# A minibinder against Armadillo repeat-containing protein 7

The target was Armadillo repeat-containing protein 7 from Mesangiospermae.

Target sequence: MKGTRRELLQTCQISHMTLITTPLCASQLNILELFLDCITEPNERLVEFGVGGICNSCVDPANASVITQCGGIPLVVQCLSSPVKNTVNYALGALYYLCNPSTKNEILKPDVHRIIRDYSAAGAVNSSFSNLANAFLDKHVNS

Starting binder: MKKKEKRKILKSTLIDIIEFIDENGLKDLISEDEDFFDFDDFKPPKNIFDFIAKRLQEILKLL

Here is the predicted structure of the unmutated complex.
């Protein structure tokens, strides 16, 4: 493989990094912003699908970085208190991918840490909440 | 078209998609909780959010 090809690919990726650490096309950014905007809505179905879209997107580290830079962490944390089961599940799943050494202190304020531990302990009530909360704690707190 | 107007159209489209899911009994396609951690190579249509995002991107390209 030629080093010139690698250098050209890096240059192309860098030219797209004005707001994000990795390349992301304009249409993907608009959709991420839409999902974040939906989380602010009074319609609980829009909130559910918004945070569901965020959770699904966060699997890709480039999207997780953009979501963080767009102020998504407070919005996702807010969803942990939702009465809607899917909204809580998606928020826990999203935080698993959004949490890293640079975001950990923003996410794991004492009240949020307590909420996640409470979900971890609630396996008899909701195994999905407990599984997702334990995955978060195992990766980001107890590792 | 302005970015704010495009977002209004996309949000309205998402509402229509949600209503379609509800009206056609497709609630079971809303992902199971653990699917976000252990995706197989073949998981259509269990991840409804990939479908939704793709559809919204297609609409956005027409705006």
């Amino acid at each position: 493989m030629k080093g010139t090809r690698r250098e050209l690919l890096q240059t192309c990726q860098i030219s797209h990094m004005t707001l994000i650490t990795t390349p992301l096309c304009a249409s993907q950014l608009n959709i991420l912003e839409l999902f974040l905007d939906c989380i602010t809505e009074p319609n609980e179905r829009l909130v559910e699908f918004g945070v569901g879209g965020i959770c699904n997107s966060c699997v890709d580290p480039a999207n997780a970085s953009v979501i963080t830079q767009c102020g998504g962490i407070p919005l996702v944390v807010q969803c942990l208190s939702s009465p809607v089961k899917n909204t809580v599940n998606y928020a826990l799943g999203a935080l698993y991918y959004l949490c890293n050494p640079s975001t950990k202190n923003e996410i794991l304020k004492p009240d949020v840490h307590r909420i996640i531990r409470d979900y971890s302990a609630a396996g008899a009530v909701n195994s999905s909440f407990s599984n997702l909360a334990n995955a978060f704690l195992d990766k980001h707190v107890n590792s | 078209m302005k970015k704010k107007e495009k977002r209004k159209i996309l949000k309205s489209t998402l509402i229509d998609i949600i209503e379609f899911i509800d009206e056609n009994g497709l609630k079971d396609l809303i992902s199971e909780d653990e699917d976000f951690f252990d995706f197989d190579d073949f998981k259509p249509p269990k991840n409804i959010f990939d479908f939704i995002a793709k559809r919204l991107q297609e609409i956005l390209k027409l705006l």

Every structure and binding effect described here was predicted by computation, not measured.

(1) The first mutant carried D33E, at a binder loop aspartate that grazed target Asn89 and Ser128. Predicted binding was essentially unchanged, and the starting design remained the parent. In a shifted pose, the longer glutamate formed a salt bridge with target Lys85 and a hydrogen bond to target Asn89. These polar contacts may have repaid little more than the cost of displacing water.

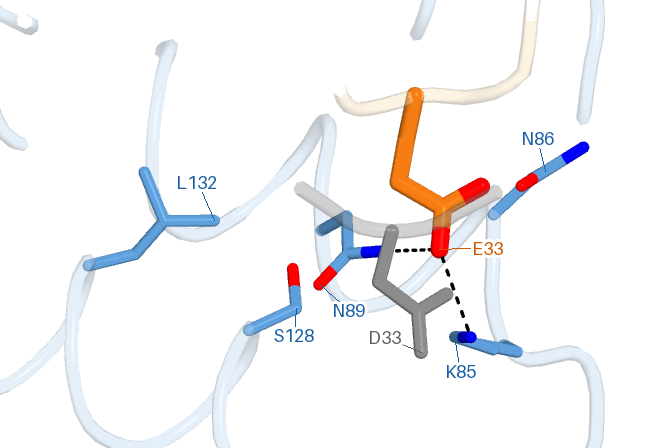
D33E, with the old side chain in gray, the new one in orange, and target residues including Lys85, Asn89 and Ser128 in blue. These views use one predicted model apiece and draw its polar contacts as dashes; the text counts only contacts that most of the models share.

(2) F42Y added a hydroxyl to a binder loop residue that had no lasting contact with the target. The mutant ranked higher and became the parent. Tyr42 found no stable partner either, while the pose shifted and binder Lys11 left target Leu34. The contacts did not explain the gain.

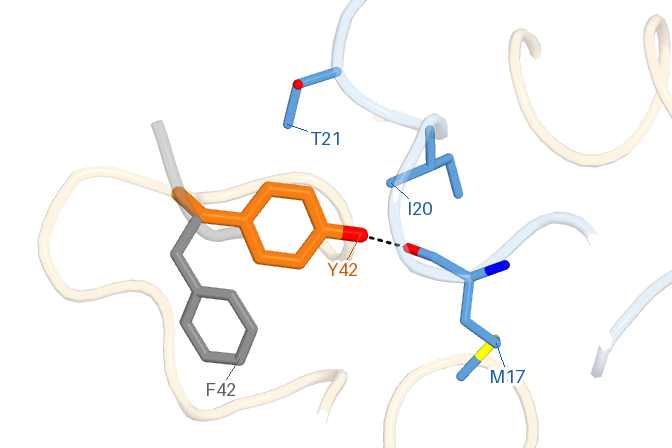
F42Y near target Met17, Ile20 and Thr21, with the old binder superimposed on the new pose.

(3) K3Q/F49H altered both binder helices. Lys3 had formed a salt bridge with target Glu33, and binder Phe49 had lain against the target's Phe49, Gly52, Gly53, Asn56 and Tyr90. The mutant ranked far lower and was discarded. No reliable pose emerged, so the loss of a charge pair could not be separated from the effect of a smaller, more polar ring.

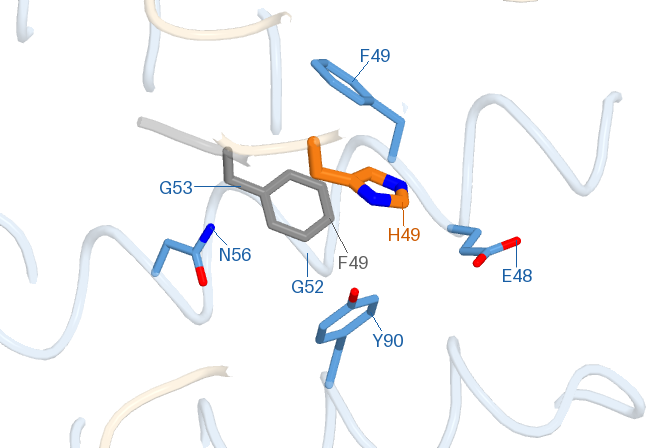
The binder's F49H swap beside target Phe49, Gly52, Gly53, Asn56 and Tyr90.

(4) In I17E/D50S, binder Ile17 had no regular target partner, whereas Asp50 had been hydrogen-bonded to target Asn56. Predicted binding was reduced, and the parent was kept. Ser50 preserved the bond and touched target His16 in a shifted pose, while Glu17 stayed unengaged. The contacts offered no clear cause, although either swap might have unsettled the binder's own helices.

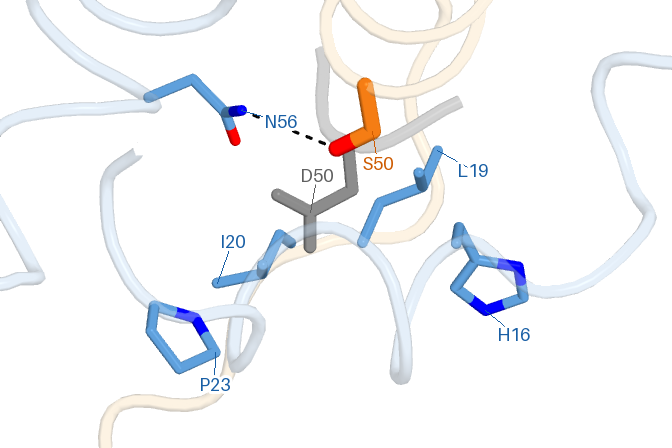
D50S with nearby target residues, including His16 and Asn56.

(5) K11R/N47D replaced two binder residues at the interface. Lys11 had formed salt bridges with target Asp37 and Glu41 and rested against target Cys38 and Leu46, while Asn47 had a hydrogen bond to target Asn56. The mutant was predicted to bind much more weakly and was dropped. As the pose shifted, Arg11 kept only the bridge to Glu41, and Asp47 lost its partner. Arginine's broad tip may have fitted poorly, and aspartate lacks asparagine's hydrogen-bond donor, so either could have contributed.

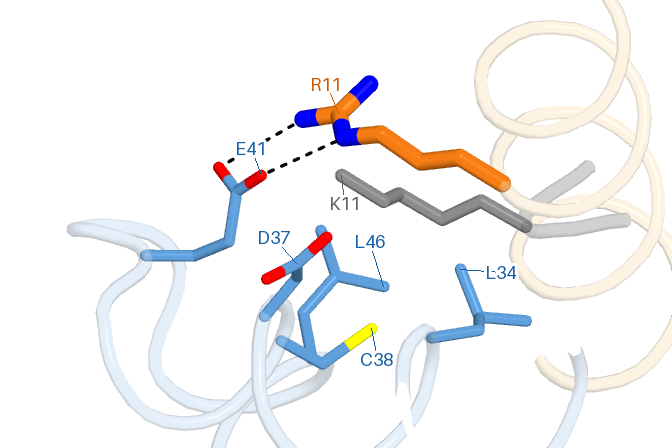
K11R among target Leu34, Asp37, Cys38, Glu41 and Leu46.

(6) I15M/F49H changed binder Ile15, which touched target Leu46, and again replaced the binder ring lying over target Gly52 and Gly53. It ranked about level with the parent, which stayed in place. The pose shifted, but Met15 still met Leu46, and His49 kept most of the ring's contacts while adding a hydrogen bond to target Tyr90. Histidine was thus tolerable here, which cast suspicion on K3Q in the third mutant, unless Met15 was compensating.

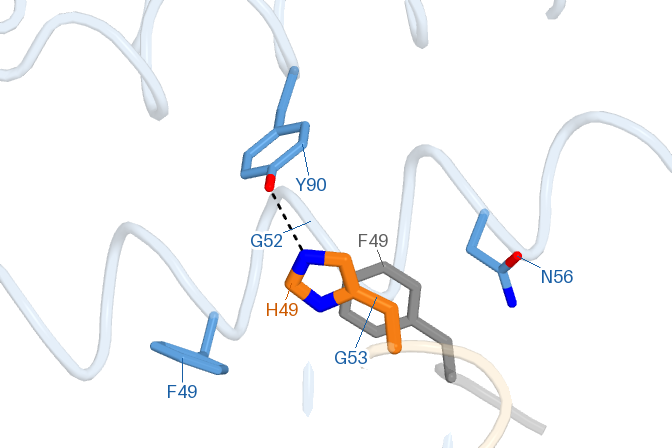
F49H in the binder, shown with target Phe49, Gly52, Gly53, Asn56 and Tyr90.

(7) K11R/F20Y revisited the binder lysine that bridged target Asp37 and Glu41, along with Phe20, which only brushed target Arg6. This mutant underperformed heavily in silico and was set aside. The binder adopted a different pose in which neither new residue held a contact. Two large losses sharing K11R suggested a need for lysine itself, although neither mutant isolated that swap.

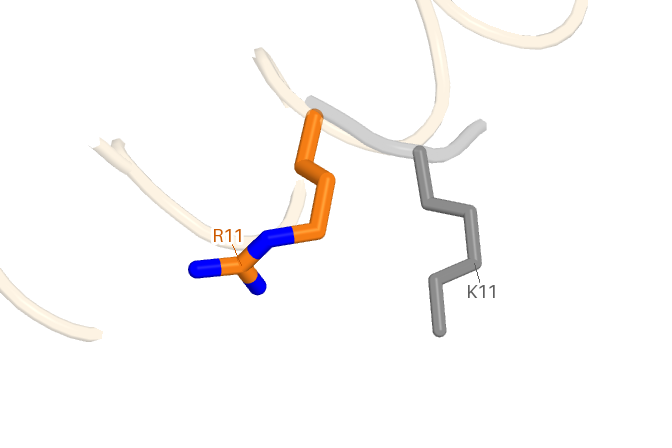
K11R, with the old binder overlaid on the new pose and no target residue near enough to draw.

(8) K43S/A53I changed binder Lys43, a loop residue without a stable target contact, and Ala53, which just reached target Ile31 and Phe35 from the second helix. Predicted binding improved, and both swaps were carried forward. Ile53 settled against those two hydrophobic residues, while Ser43 remained free. The shifted pose also brought binder Lys11, Ile30 and Phe36 against target Leu34, Phe49 and Cys55, respectively. The larger side chain plausibly filled a gap, though the serine may also have helped.

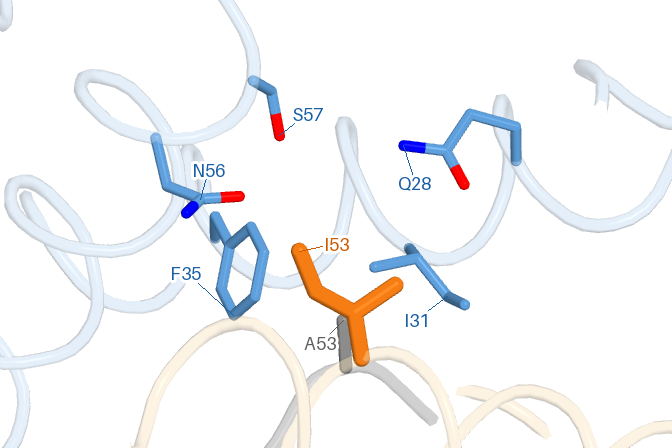
A53I and surrounding target residues, including Ile31 and Phe35.

(9) In R7Q/P44M, binder Arg7 had formed salt bridges with target Glu33 and Asp37 and leaned on target Leu34, while loop residue Pro44 had no consistent partner. The mutant was predicted to bind more tightly and became the parent. Gln7 hydrogen-bonded to the backbone of target Asn30 and Leu34. Met44 lay against target Phe49 and Gly52, with its backbone bonded to target Asn56. In the shifted pose, binder Tyr42 reached target Ser128 and Asn131, while binder Ile30, Phe36 and Phe37 gave up contacts. Replacing proline frees a backbone amide and may have let the loop reseat, but the two swaps' contributions were not separated.

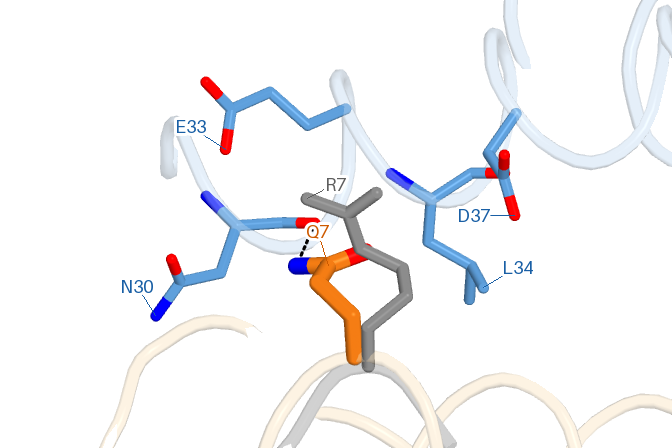
R7Q beside target Asn30, Glu33, Leu34 and Asp37.

(10) F39V shrank a binder loop residue that had no persistent hold on the target. Predicted binding was about the same, and the swap was not retained. Val39 touched target Tyr96 and Leu132, and binder Asp40 gained a hydrogen bond to target Tyr97. Extra contacts in this region apparently brought little net benefit.

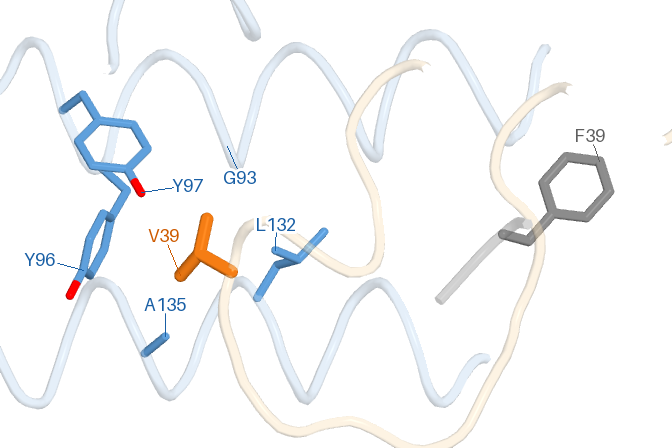
F39V near target Tyr96, Tyr97 and Leu132, with the old binder placed on the new pose.

(11) D40G removed a binder loop side chain that had no steady partner on the target in the parent. The mutant ranked far lower, so aspartate stayed. Gly40 made no stable contact either, but the pose shifted. Binder Tyr42 lost its bond to target Asn131, Met44 left target Gly52, and Ile18 left target Leu46. Glycine's flexibility may have loosened the loop shape that presented its neighbors to the target.

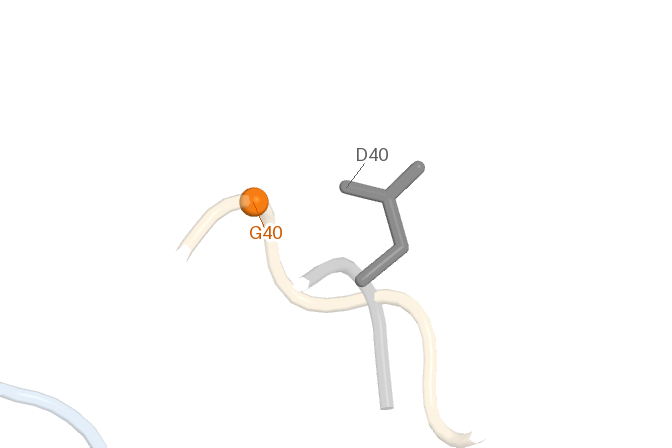
D40G, with the old binder superimposed on the new pose and no target residue within drawing range.

(12) D33E/F36P changed two binder loop residues, neither of which now engaged the target consistently. The mutant performed much like the parent in silico and was not adopted. Both new residues stayed unengaged in a shifted pose, suggesting that this stretch of loop was fairly permissive.

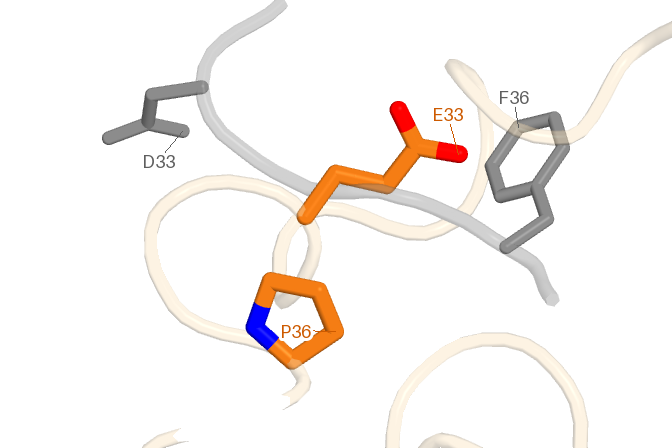
D33E/F36P, with the old binder overlaid on the new pose and no target residue close enough to show.

(13) F39I/K54T altered the binder's loop and second helix at positions lacking stable target contacts. The ranking hardly moved, and the parent stood. Neither replacement found a partner, consistent with a minor role for both side chains, although binder Tyr42 picked up a contact with target Asn89.

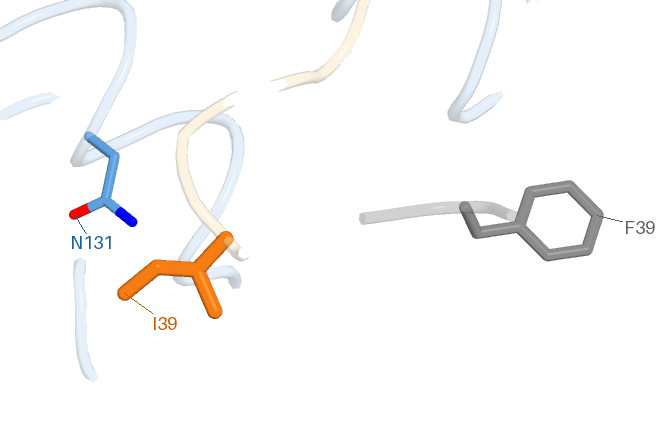
F39I near target Asn131, with the old binder aligned to the new pose.

(14) L10Y/L14Y replaced two leucines of the binder's first helix, which had rested on target Leu34 and Leu46, respectively. Predicted binding was sharply reduced, and the leucines were kept. The complex could not be modelled with confidence. Bulky, hydroxyl-bearing rings may have crowded this aliphatic surface, but the blame could not be assigned to either position.

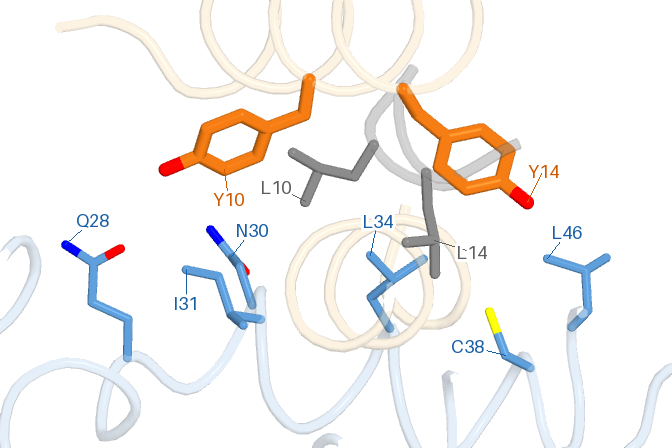
L10Y/L14Y laid onto the parent's pose, with target residues including Leu34, Cys38 and Leu46.

(15) I18E put a charge where binder Ile18 had nestled against target Arg45, Leu46 and Phe49. The mutant was predicted to bind far more weakly and was rejected. Glu18 formed a salt bridge with Arg45 but gave up the nonpolar contacts. In the shifted pose, binder Lys6 paired with target Asp37, while binder Lys3, Gln7 and Lys11 each lost an interaction. The new charge pairs apparently could not replace the hydrophobic packing.

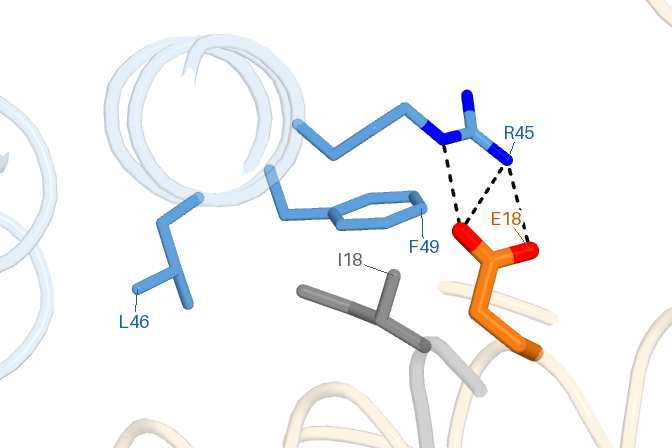
I18E with target Arg45, Leu46 and Phe49.

(16) In L56K/K61A, binder Leu56 had sat among target Ile31, Leu34 and Phe35, while Lys61 had no lasting contact. This mutant underperformed in silico, leaving the parent in place. The binder took a different pose, with neither new residue engaged. The cost of burying lysine in a hydrophobic patch was the likelier cause, though K61A was not tested separately.

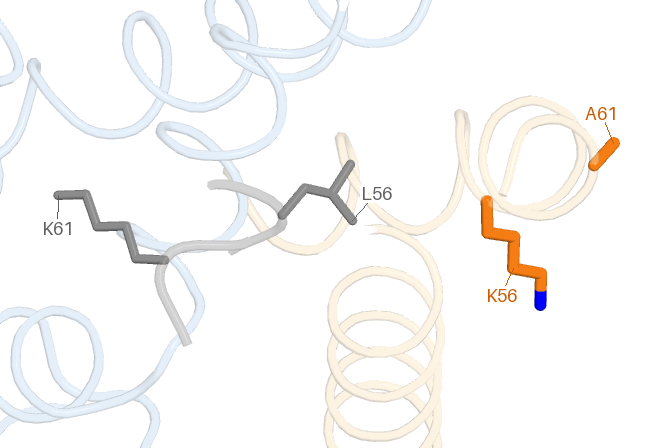
L56K/K61A, with the old binder placed on the new pose and no target residue near enough to appear.

(17) I53V/L60I made two conservative swaps in the binder's second helix, where Ile53 had touched target Phe35 and Leu60 had touched target Asn30 and Ile31. The mutant ranked much lower and was not kept. Both positions retained their partners, and Val53 also reached target Phe49. However, the pose shifted, and binder Ile18, Ile21 and Tyr42 lost interactions as others formed. Side-chain shape may have set how the whole binder sat, but the local contacts did not account for so large a loss.

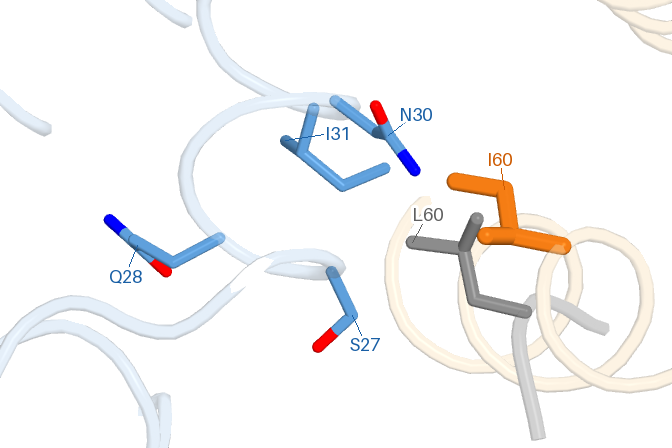
L60I beside target Ser27, Gln28, Asn30 and Ile31.

(18) Y42L/L56I changed binder Tyr42, which lay against target Ser128, Asn131 and Leu132 with a hydrogen bond to Asn131, and Leu56, which met target Ile31, Leu34 and Phe35. Predicted binding was greatly reduced, and the parent was retained. In a shifted pose, Leu42 moved toward target Tyr96 and Tyr97 without the hydrogen bond, and Ile56 no longer reached Phe35. Either loss could have mattered.

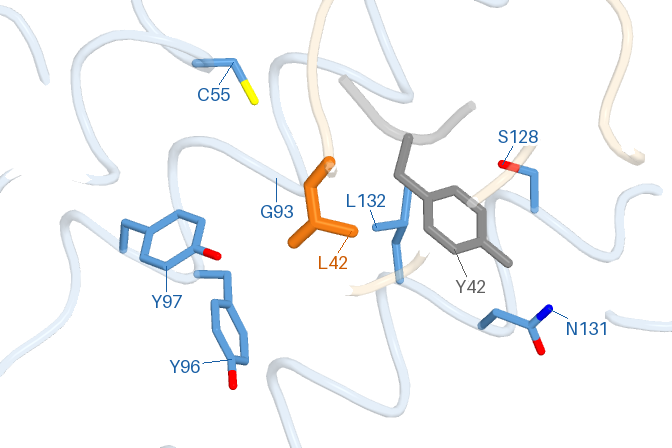
Y42L among target residues including Tyr96, Tyr97, Ser128, Asn131 and Leu132.

(19) K6R/L10M replaced binder Lys6, which skimmed target Asn30, and Leu10, which rested on target Leu34. The mutant underperformed by a wide margin in silico and was discarded. The pose shifted, yet both new residues kept the same partners, so the contacts left the drop unexplained.

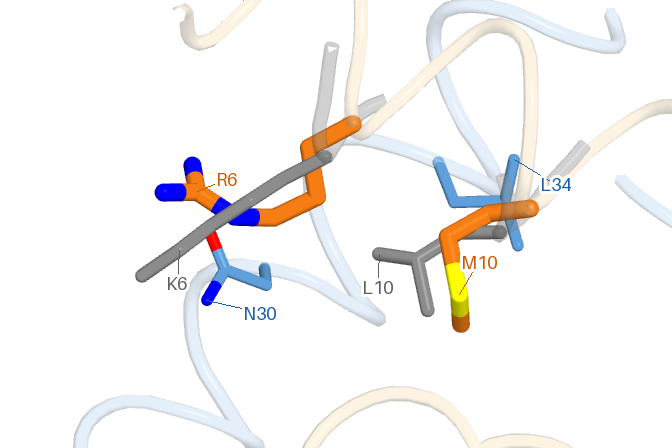
K6R/L10M next to target Asn30 and Leu34.

The best design was the ninth mutant, which had accumulated R7Q/F42Y/K43S/P44M/A53I. It ranked far higher than the starting binder, and its interface was predicted with confidence.

Final binder: MKKKEKQKILKSTLIDIIEFIDENGLKDLISEDEDFFDFDDYSMPKNIFDFIIKRLQEILKLL

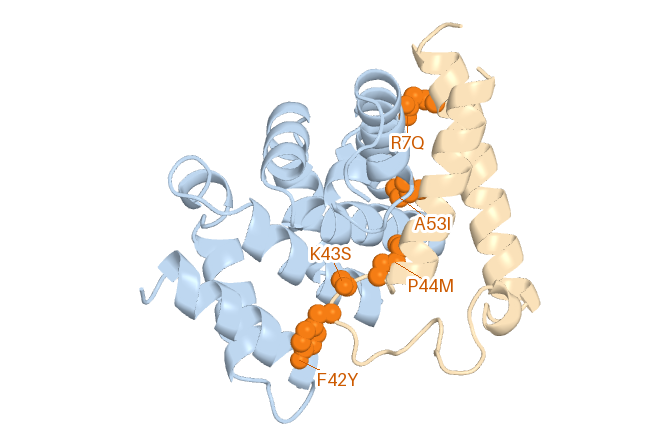
The final complex, with the target in pale blue, the binder in pale orange and side chains that differ from the start as orange spheres.

The predictions favored a binder that covered the target's hydrophobic Ile31, Leu34, Phe35, Leu46 and Phe49 with aliphatic side chains. The binder's first helix supplied Leu10, Leu14, Ile15, Ile18 and Ile21, and its second supplied Ile52, Ile53, Leu56 and Leu60. The evidence was cleanest for Ile18, since the others were changed only in paired swaps or not at all. Around this core, binder Lys3 paired with target Glu33, Lys11 with target Asp37 and Glu41, and Asp22 with target Arg45, while a neutral Gln7 bonded to the target's backbone.

In the binder's loop, the favored arrangement had tyrosine at 42 against target Asn131 and Leu132, methionine at 44 against target Phe49 and Gly52, and aspartate rather than glycine at 40. An aromatic ring at binder position 49 covered target Gly53 and Asn56, with histidine tolerated in one pairing. Binder positions 33, 36 and 39 accepted the swaps tried without benefit.

The predictions disfavored glutamate at binder position 18 and, on the evidence of paired swaps, lysine at 56, arginine at 11 and tyrosines at 10 and 14. Even mutants with conservative swaps in the hydrophobic core often ranked far lower, suggesting that this target rewarded a close match of shape as well as the appropriate charge or hydrophobicity.